Fitting a nanobody to the helices of bacteriohemerythrin

The site on Aneurinibacillus bacteriohemerythrin poses a problem of mixed chemistry. Its helices display oily leucine, isoleucine, phenylalanine and methionine side chains among charged groups of both signs. A binder must cover the nonpolar surface while giving nearby charges a partner or access to water.

The target sequence is: MSEEITKVEFTDDLYTGIEFVDDQHRQLIDRINMLLDAIQQNDEEFIEDTVGYVLQYTLFHFKSEENVMMRSLYEEFEMHRDQHSIFIKKMFALKMEIEESGITQALVQTLKKELLEWLIMHIQVQDKKLASIEMEAHL

The starting nanobody is: EVQLVESGGGLVQAGGSLRLFCAASGFTISDYLTAWLRQAPGKRREWVALITDDGDKLYADSVKDRFTISRDNAKNTVSLQMNSLKPEDTAIYFCARLDDGGKLLWGQGTQVTVSS

Computed backbone of the complex, before any changes:
């Protein structure tokens, strides 16, 4: 039995010790939870709005991460940027699908399994690596 | 009052080039993600290119290496250079802006027709 994600908690796994990173992670988690709530309520208009909300804030968060990587000449920058680009493409394509065709169960599954779960894992794994580099770079 | 207006569409021969423009009024275009989308007859609208507020450029696989998105902040415009055009590029092309609330603002579109 696989368990579907319904809520994300801000846990020690997400804490980096860098104030602006932790603040952005909290804001992103809040938006992810709003989207999960909209999905659980099956509220189509709320899902549409919240997908855009997640995308907009994710763009902002990725910009902050990329600025840190550039300032510290981070060697994994290209890989990180490639991951960000892939996510932006997928999320924007999903938003366009909602705008053109409305919400379907297949689209909801794609949103939950391929986008939200990826974003949560990205925060937990990749952004913690970035936080340690930021501390070394004395930003 | 806030609007996007596309221009530059027209008829072009296969293998030719065309440049589209998207002019913004009522807001600063560089503050937002802007995308170009297209709708071919009988098909759903699909995105083709986008430029983020930071200037990152992303392309759909079908147009990669042929289309180039650019932004001119002084003129408050985004443009799409389309090279090596094919008949399957025939579509109405729209520009769209993603605002702070995650909503899309659409232009009215400009027709591009690529003949054999």
């Amino acid at each position: 039995m696989s368990e579907e994600i319904t809520k994300v908690e801000f846990t020690d796994d997400l804490y980096t010790g860098i104030e602006f990173v932790d603040d952005q992670h909290r804001q992103l988690i809040d938006r992810i939870n709003m989207l999960l709530d909209a999905i659980q309520q099956n509220d189509e208009e709320f899902i549409e709005d919240t997908v855009g909300y997640v995308l907009q804030y994710t763009l902002f968060h990725f910009k902050s991460e990329e600025n840190v990587m550039m300032r510290s000449l981070y060697e994994e920058f290209e890989m990180h940027r490639d991951q960000h680009s892939i996510f932006i493409k997928k999320m924007f394509a999903l938003k366009m699908e909602i705008e053109e065709s409305g919400i379907t169960q297949a689209l909801v599954q794609t949103l939950k399994k391929e986008l939200l779960e990826w974003l949560i894992m990205h925060i937990q794994v990749q952004d913690k690596k970035l936080a340690s580099i930021e501390m070394e770079a004395h930003l | 009052e806030v609007q996007l207006v596309e221009s530059g569409g027209g008829l072009v021969q296969a293998g030719g080039s065309l440049r589209l423009f998207c002019a913004a009024s009522g807001f600063t275009i560089s503050d937002y993600l802007t995308a170009w989308l297209r709708q071919a007859p009988g098909k759903r609208r699909e995105w083709v290119a986008l430029i983020t507020d930071d200037g990152d450029k992303l392309y759909a696989d079908s147009v990669k290496d042929r289309f180039t998105i650019s932004r001119d902040n002084a003129k408050n415009t985004v443009s799409l250079q389309m090279n090596s055009l094919k008949p399957e590029d025939t579509a109405i092309y729209f520009c769209a802006r993603l605002d702070d609330g995650g909503k899309l603002l659409w232009g009215q579109g400009t027709q591009v027709t690529v003949s054999s």

All structures and binding effects described here are predicted by computation, not measured. Residues are numbered sequentially along each chain, not by an antibody scheme. Every mutation is in the binder, whose variable loops are CDR1, CDR2 and CDR3. Each mutant is built from, and compared with, the best design so far, called the incumbent.

What happens with Asp99 to Asn and Leu104 to Phe, both in CDR3?

Result: A large predicted loss. In the starting design, Leu104 rests against the target's Phe92 and Lys95, while Asp99 only grazes its Gln56. The mutant cannot be placed reliably on the target. A rigid ring may not fit where leucine does, although the two mutations cannot be judged separately.

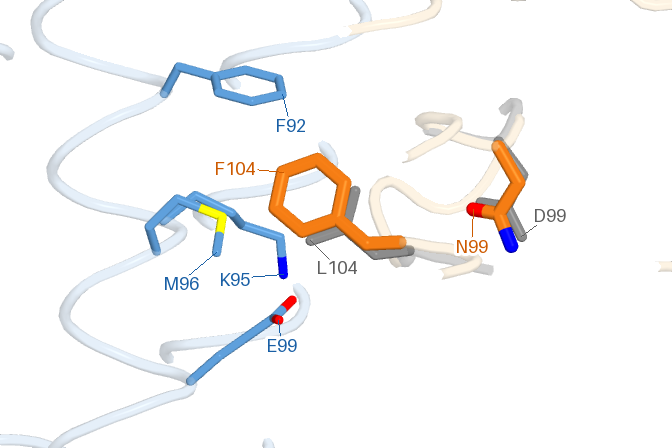
Leu104 to Phe and Asp99 to Asn, with old side chains gray, new ones orange, and target Phe92, Lys95, Met96 and Glu99 blue. In every panel, a dashed line is a polar contact in that particular model; the discussion ignores those that don't recur across predictions.

How about Leu33 to Asp in CDR1, with Gly101 to Asp in CDR3?

Result: The modelled interaction gets much weaker. Leu33 covers the target's Leu59 and Phe92, and Gly101 lies near its Asp49. No dependable complex emerges, plausibly because one new carboxylate faces oily surface and the other approaches a like charge.

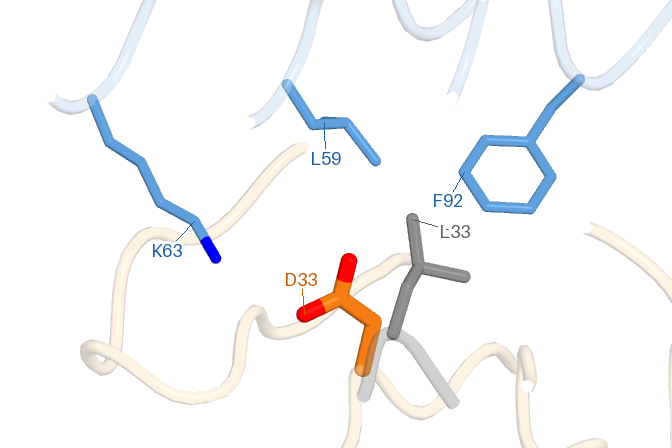
Leu33 to Asp beside target Leu59, Lys63 and Phe92.

What do Asp54 to Gly in CDR2 and Asp99 to Ser in CDR3 do?

Result: A predicted gain, and this mutant becomes the incumbent. Asp54 forms a salt bridge with target Lys63, which glycine hardly reaches. Ser99 brushes target Gln56 as aspartate does, and binder Thr52 gains contact with target Leu59. Glycine's flexibility may let CDR2 settle differently, making the salt bridge dispensable.

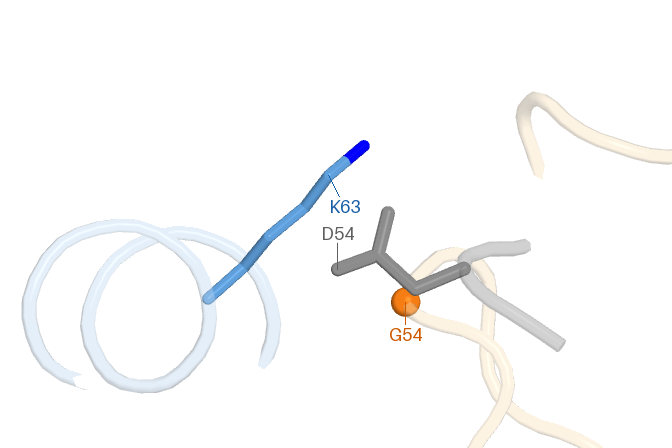
Asp54 to Gly next to target Lys63.

How does CDR3 respond to Leu98 to Met and Gly102 to Ser?

Result: The pair is predicted to diminish binding greatly. Met98 keeps leucine's contacts with target Leu55 and Lys95 but trades Gln56 for Phe92. Ser102 retains the backbone hydrogen bond to target Lys95 and adds contact with Asp49. Elsewhere, binder Arg45 and Trp47 lose packing against target Glu100 and Ala93 respectively, and binder Asp61 loses its salt bridge to target Lys89. The new local fit may shift the whole nanobody.

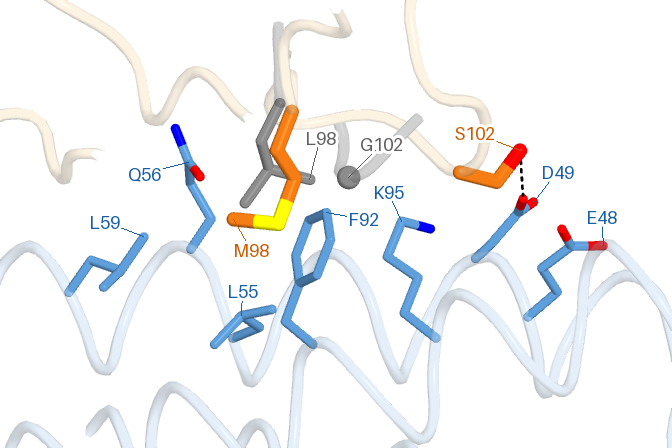
Leu98 to Met and Gly102 to Ser among target Asp49, Leu55, Gln56, Phe92 and Lys95.

What about Leu98 to Phe and Ser99 to Met, neighbours in CDR3?

Result: This is predicted to be strongly deleterious. Leu98 nestles among the target's Leu55, Gln56 and Lys95, while Ser99 has little contact. Two larger side chains may crowd the loop, but there is no trustworthy bound structure to confirm it.

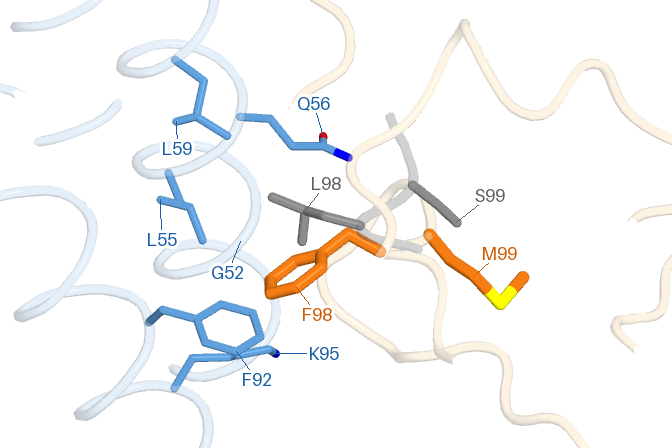
Leu98 to Phe and Ser99 to Met near target Leu55, Gln56, Phe92 and Lys95.

What follows from Leu58 to Asp in CDR2 and Asp100 to Pro in CDR3?

Result: Predicted binding falls sharply. Leu58 lies across the target's Ser85, Ile88 and Lys89, whereas Asp100 merely skims its Tyr53 and Gln56. The mutant's position is uncertain. Aspartate would cover an isoleucine poorly, even with a lysine nearby, and proline may also restrict CDR3.

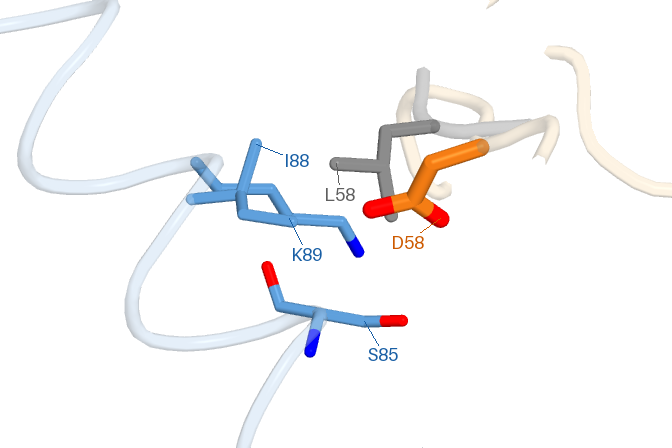
Leu58 to Asp with target Ser85, Ile88 and Lys89.

How do Asp56 to Glu in CDR2 and Leu104 to Tyr in CDR3 fare?

Result: The modelled interaction becomes far weaker, with no settled binding geometry. Asp56 sits close to the target's Glu66, and glutamate keeps the same potentially repulsive charge. Leu104 contacts target Lys95 and Met96 in the incumbent, where tyrosine may be too bulky.

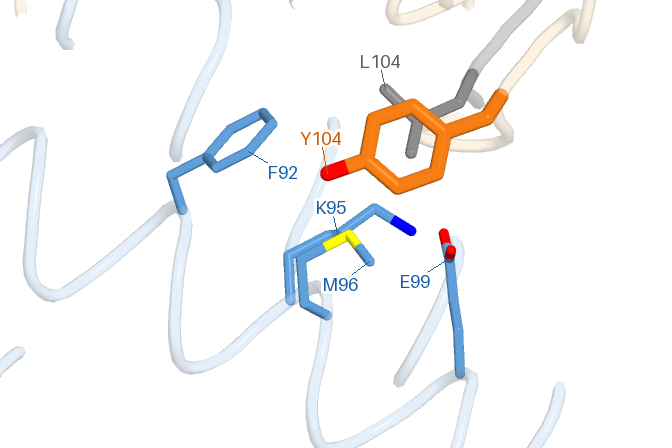
Leu104 to Tyr beside target Phe92, Lys95, Met96 and Glu99.

What is the effect of Leu33 to Lys in CDR1 with Leu98 to Ile in CDR3?

Result: A heavy predicted loss, without a reliable complex. Lysine would bring charge to the target's nonpolar Leu59 and Phe92. Isoleucine stays oily but branches closer to the backbone, which could spoil the fit against target Leu55.

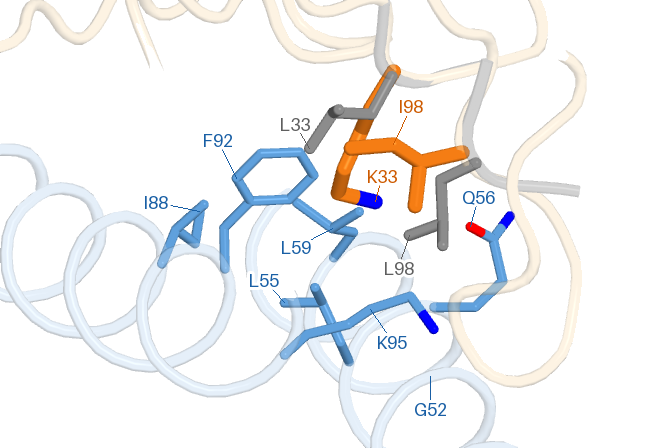
Leu98 to Ile and Leu33 to Lys, overlaid on the incumbent's pose near target Leu55, Leu59, Phe92 and Lys95.

What comes of Tyr59 to Asp in CDR2 together with Leu98 to Phe in CDR3?

Result: Binding is predicted to diminish steeply. Tyr59 holds target Lys89 through a backbone hydrogen bond, which aspartate could in principle keep. That casts suspicion on the ring replacing Leu98 beside target Leu55, though the mutant's placement is too uncertain to tell.

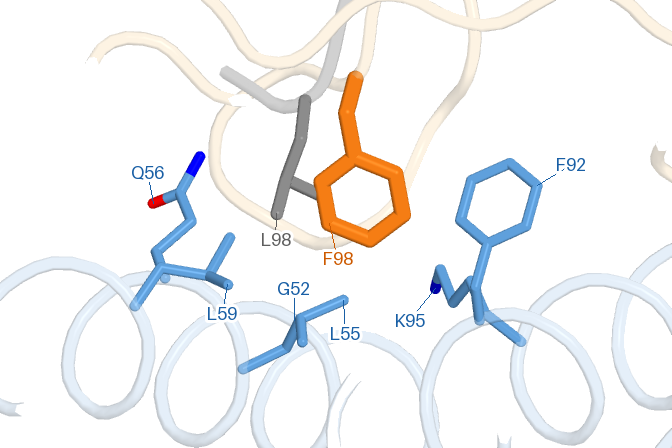
Leu98 to Phe among target Leu55, Gln56, Leu59, Phe92 and Lys95.

And Tyr59 to Gln in CDR2, with Gly101 to Ser in CDR3?

Result: The modelled interaction gets stronger, and both mutations are carried forward. Gln59 keeps the backbone bond to target Lys89, and Ser101 lightly touches target Tyr53 as well as Asp49. The clearer changes lie elsewhere: binder Arg44 meets target Glu100, binder Leu104 regains target Phe92, and binder Asp56 hydrogen bonds to target Ser85. The benefit therefore seems indirect.

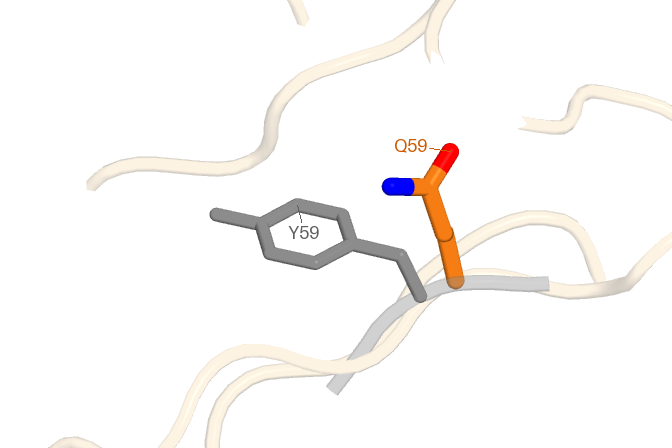
Tyr59 to Gln, with no target residue near enough to be drawn.

What happens with Leu33 to Trp in CDR1 and Leu98 to Phe in CDR3?

Result: The combination is predicted to be highly deleterious. Between them, the leucines cover the target's Leu55, Leu59 and Phe92, and the aromatic version finds no convincing pose. Since both replacements are hydrophobic, size and shape probably matter as well as oiliness.

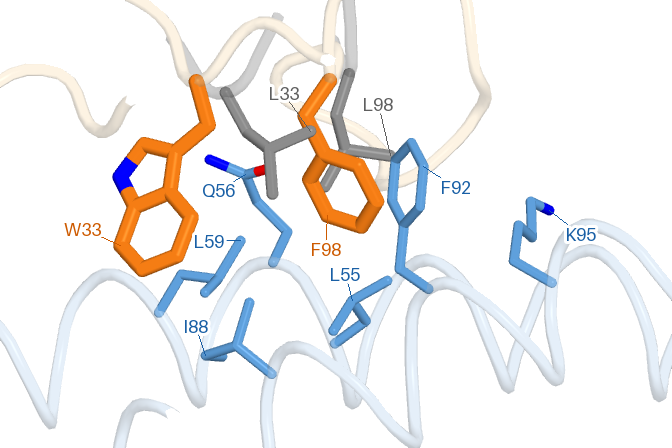
Leu98 to Phe and Leu33 to Trp facing target Leu55, Leu59, Ile88 and Phe92.

How about Asp53 to Arg in CDR2 and Ser99 to Thr in CDR3?

Result: A large predicted loss. Asp53 grazes the target's Leu59 and Lys63, but arginine makes no stable contact, perhaps repelled by that lysine. Thr99, like serine, only brushes target Gln56. Nearby, CDR2 loosens: Thr52 loses target Ile88, and Asp56 loses its packing on target Arg81 and its hydrogen bond to Ser85.

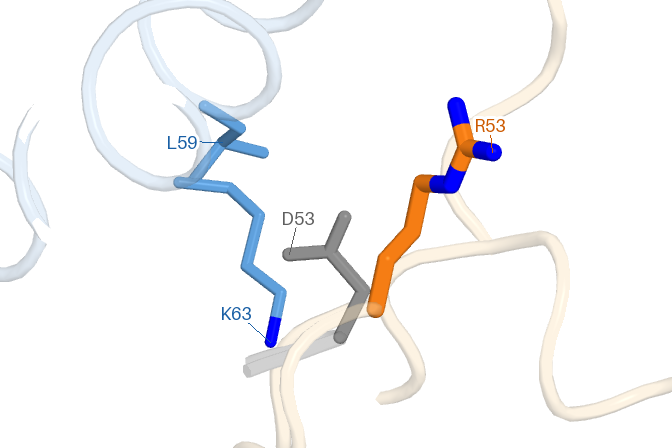
Asp53 to Arg near target Leu59 and Lys63.

What do Leu33 to Asp in CDR1 and Leu104 to Tyr in CDR3 do together?

Result: Modelled binding is much weaker, and the bound arrangement is unresolved. Both leucines touch target Phe92 in the incumbent, so a charge at one and a ring at the other could disturb the same patch twice.

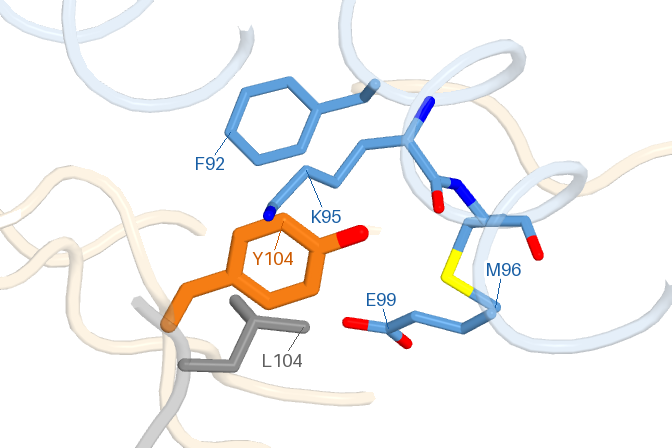
Leu104 to Tyr with target Phe92, Lys95, Met96 and Glu99.

How does CDR3 take Ser101 to Arg and Leu104 to Met?

Result: The pair is predicted to be neutral, so the incumbent stays. Flexible, nonpolar methionine keeps leucine's contacts with target Phe92, Lys95 and Met96. Arg101 remains at the fringe of target Asp49 and Tyr53, forming no salt bridge. Binder Arg44 loses contact with target Glu100, and binder Asp56 with target Arg81 and Ser85, at no evident net cost.

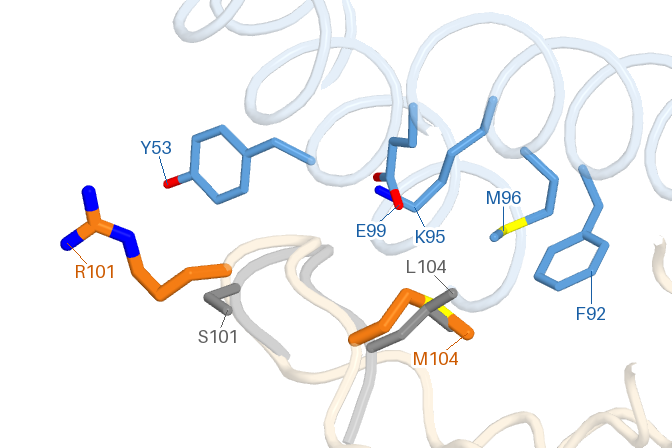
Leu104 to Met and Ser101 to Arg with target Tyr53, Phe92, Lys95 and Met96.

What about Ala35 to Ile in CDR1 and Ser101 to Tyr in CDR3?

Result: These are predicted to diminish binding severely, leaving no credible pose. Little Ala35 sits directly against target Phe92, where isoleucine may lack room. Position 101 is peripheral and appears to accept arginine, but a cost from tyrosine cannot be excluded.

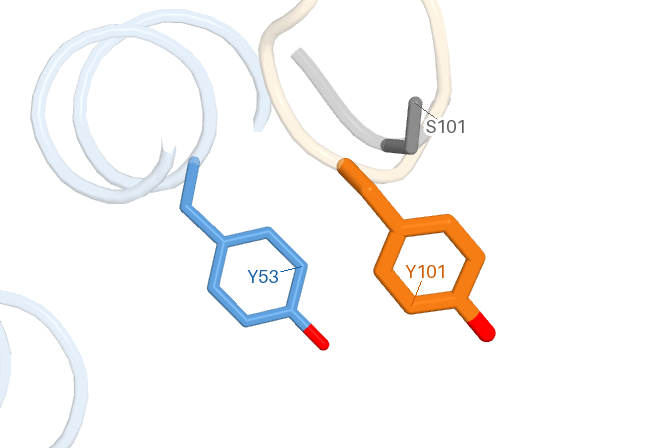
Ser101 to Tyr beside target Tyr53.

What follows from Asp53 to Asn and Asp56 to Ile, both in CDR2?

Result: The pair is predicted to boost binding and gives a new incumbent. Ile56 gives up the hydrogen bond to target Ser85 but lies against that residue and Arg81, with no negative charge beside target Glu66. Asn53 skims target Phe60 as well as Leu59 and Lys63. The binder's Gly54 gains a backbone hydrogen bond to target Arg81, while its Leu104 slips off target Phe92. Relief of repulsion is a plausible cause, though neither mutation is tested alone.

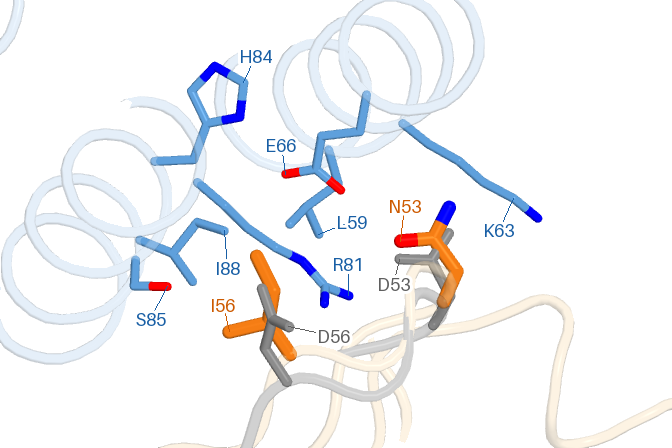
Asp56 to Ile and Asp53 to Asn among target Leu59, Lys63, Glu66, Arg81 and Ser85.

What is the effect of Leu50 to Tyr and Thr52 to Ile in CDR2?

Result: The modelled interaction gets far weaker. Tyr50 contacts target Ile88 in place of Phe92, and Ile52 keeps target Leu59 but loses Ile88. The bond from binder Gly54 to target Arg81 disappears, as does packing of binder Arg44 and Arg45 on target Ser101 and Glu100. The added bulk may push the nanobody out of register.

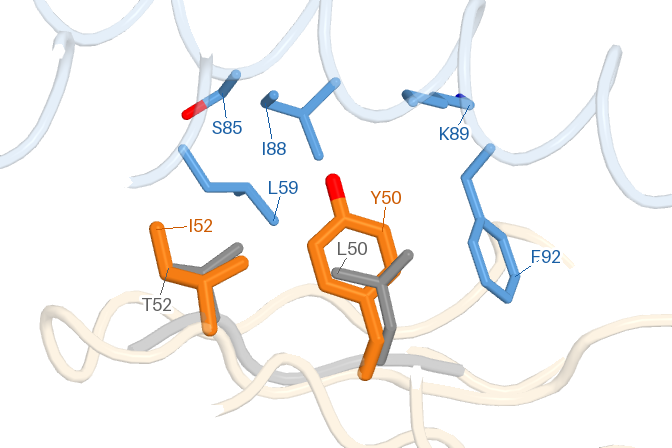
Leu50 to Tyr and Thr52 to Ile near target Leu59, Ile88 and Phe92.

The best design overall carries Asp53 to Asn, Asp54 to Gly, Asp56 to Ile, Tyr59 to Gln, Asp99 to Ser and Gly101 to Ser. It shows a large predicted gain over the start, with a confidently modelled interface.

Its sequence is: EVQLVESGGGLVQAGGSLRLFCAASGFTISDYLTAWLRQAPGKRREWVALITNGGIKLQADSVKDRFTISRDNAKNTVSLQMNSLKPEDTAIYFCARLSDSGKLLWGQGTQVTVSS

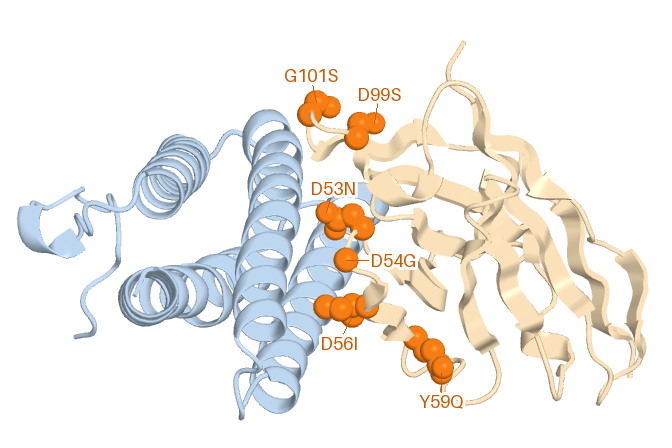
The final complex, with the target pale blue, the binder pale orange and side chains that differ from the start as orange spheres.

The predictions favor a closely fitted nonpolar centre. Binder Leu33, Ala35, Trp47 and Leu50 surround target Phe92. Binder Leu58 covers target Ile88, Leu98 covers target Leu55, and Leu37, Leu104 and Trp106 meet target Met96. Leucine is the preferred choice among those tried at binder positions 33, 50, 58 and 98, with a small residue at 35 and leucine or methionine at 104.

Around this centre, the favored design keeps salt bridges from binder Arg45, Asp61 and Lys103 to target Glu100, Lys89 and Asp49 respectively. Binder Gly54, Gln59 and Gly102 add backbone hydrogen bonds. The predictions also favor fewer acidic side chains in the loops: asparagine at 53, glycine at 54, nonpolar isoleucine at 56, and serines at 99 and 101.

They argue against new charges or larger rings in the centre, an acid beside target Glu66, and arginine beside target Lys63. Because the mutations come in pairs, each preference at a single position remains an inference.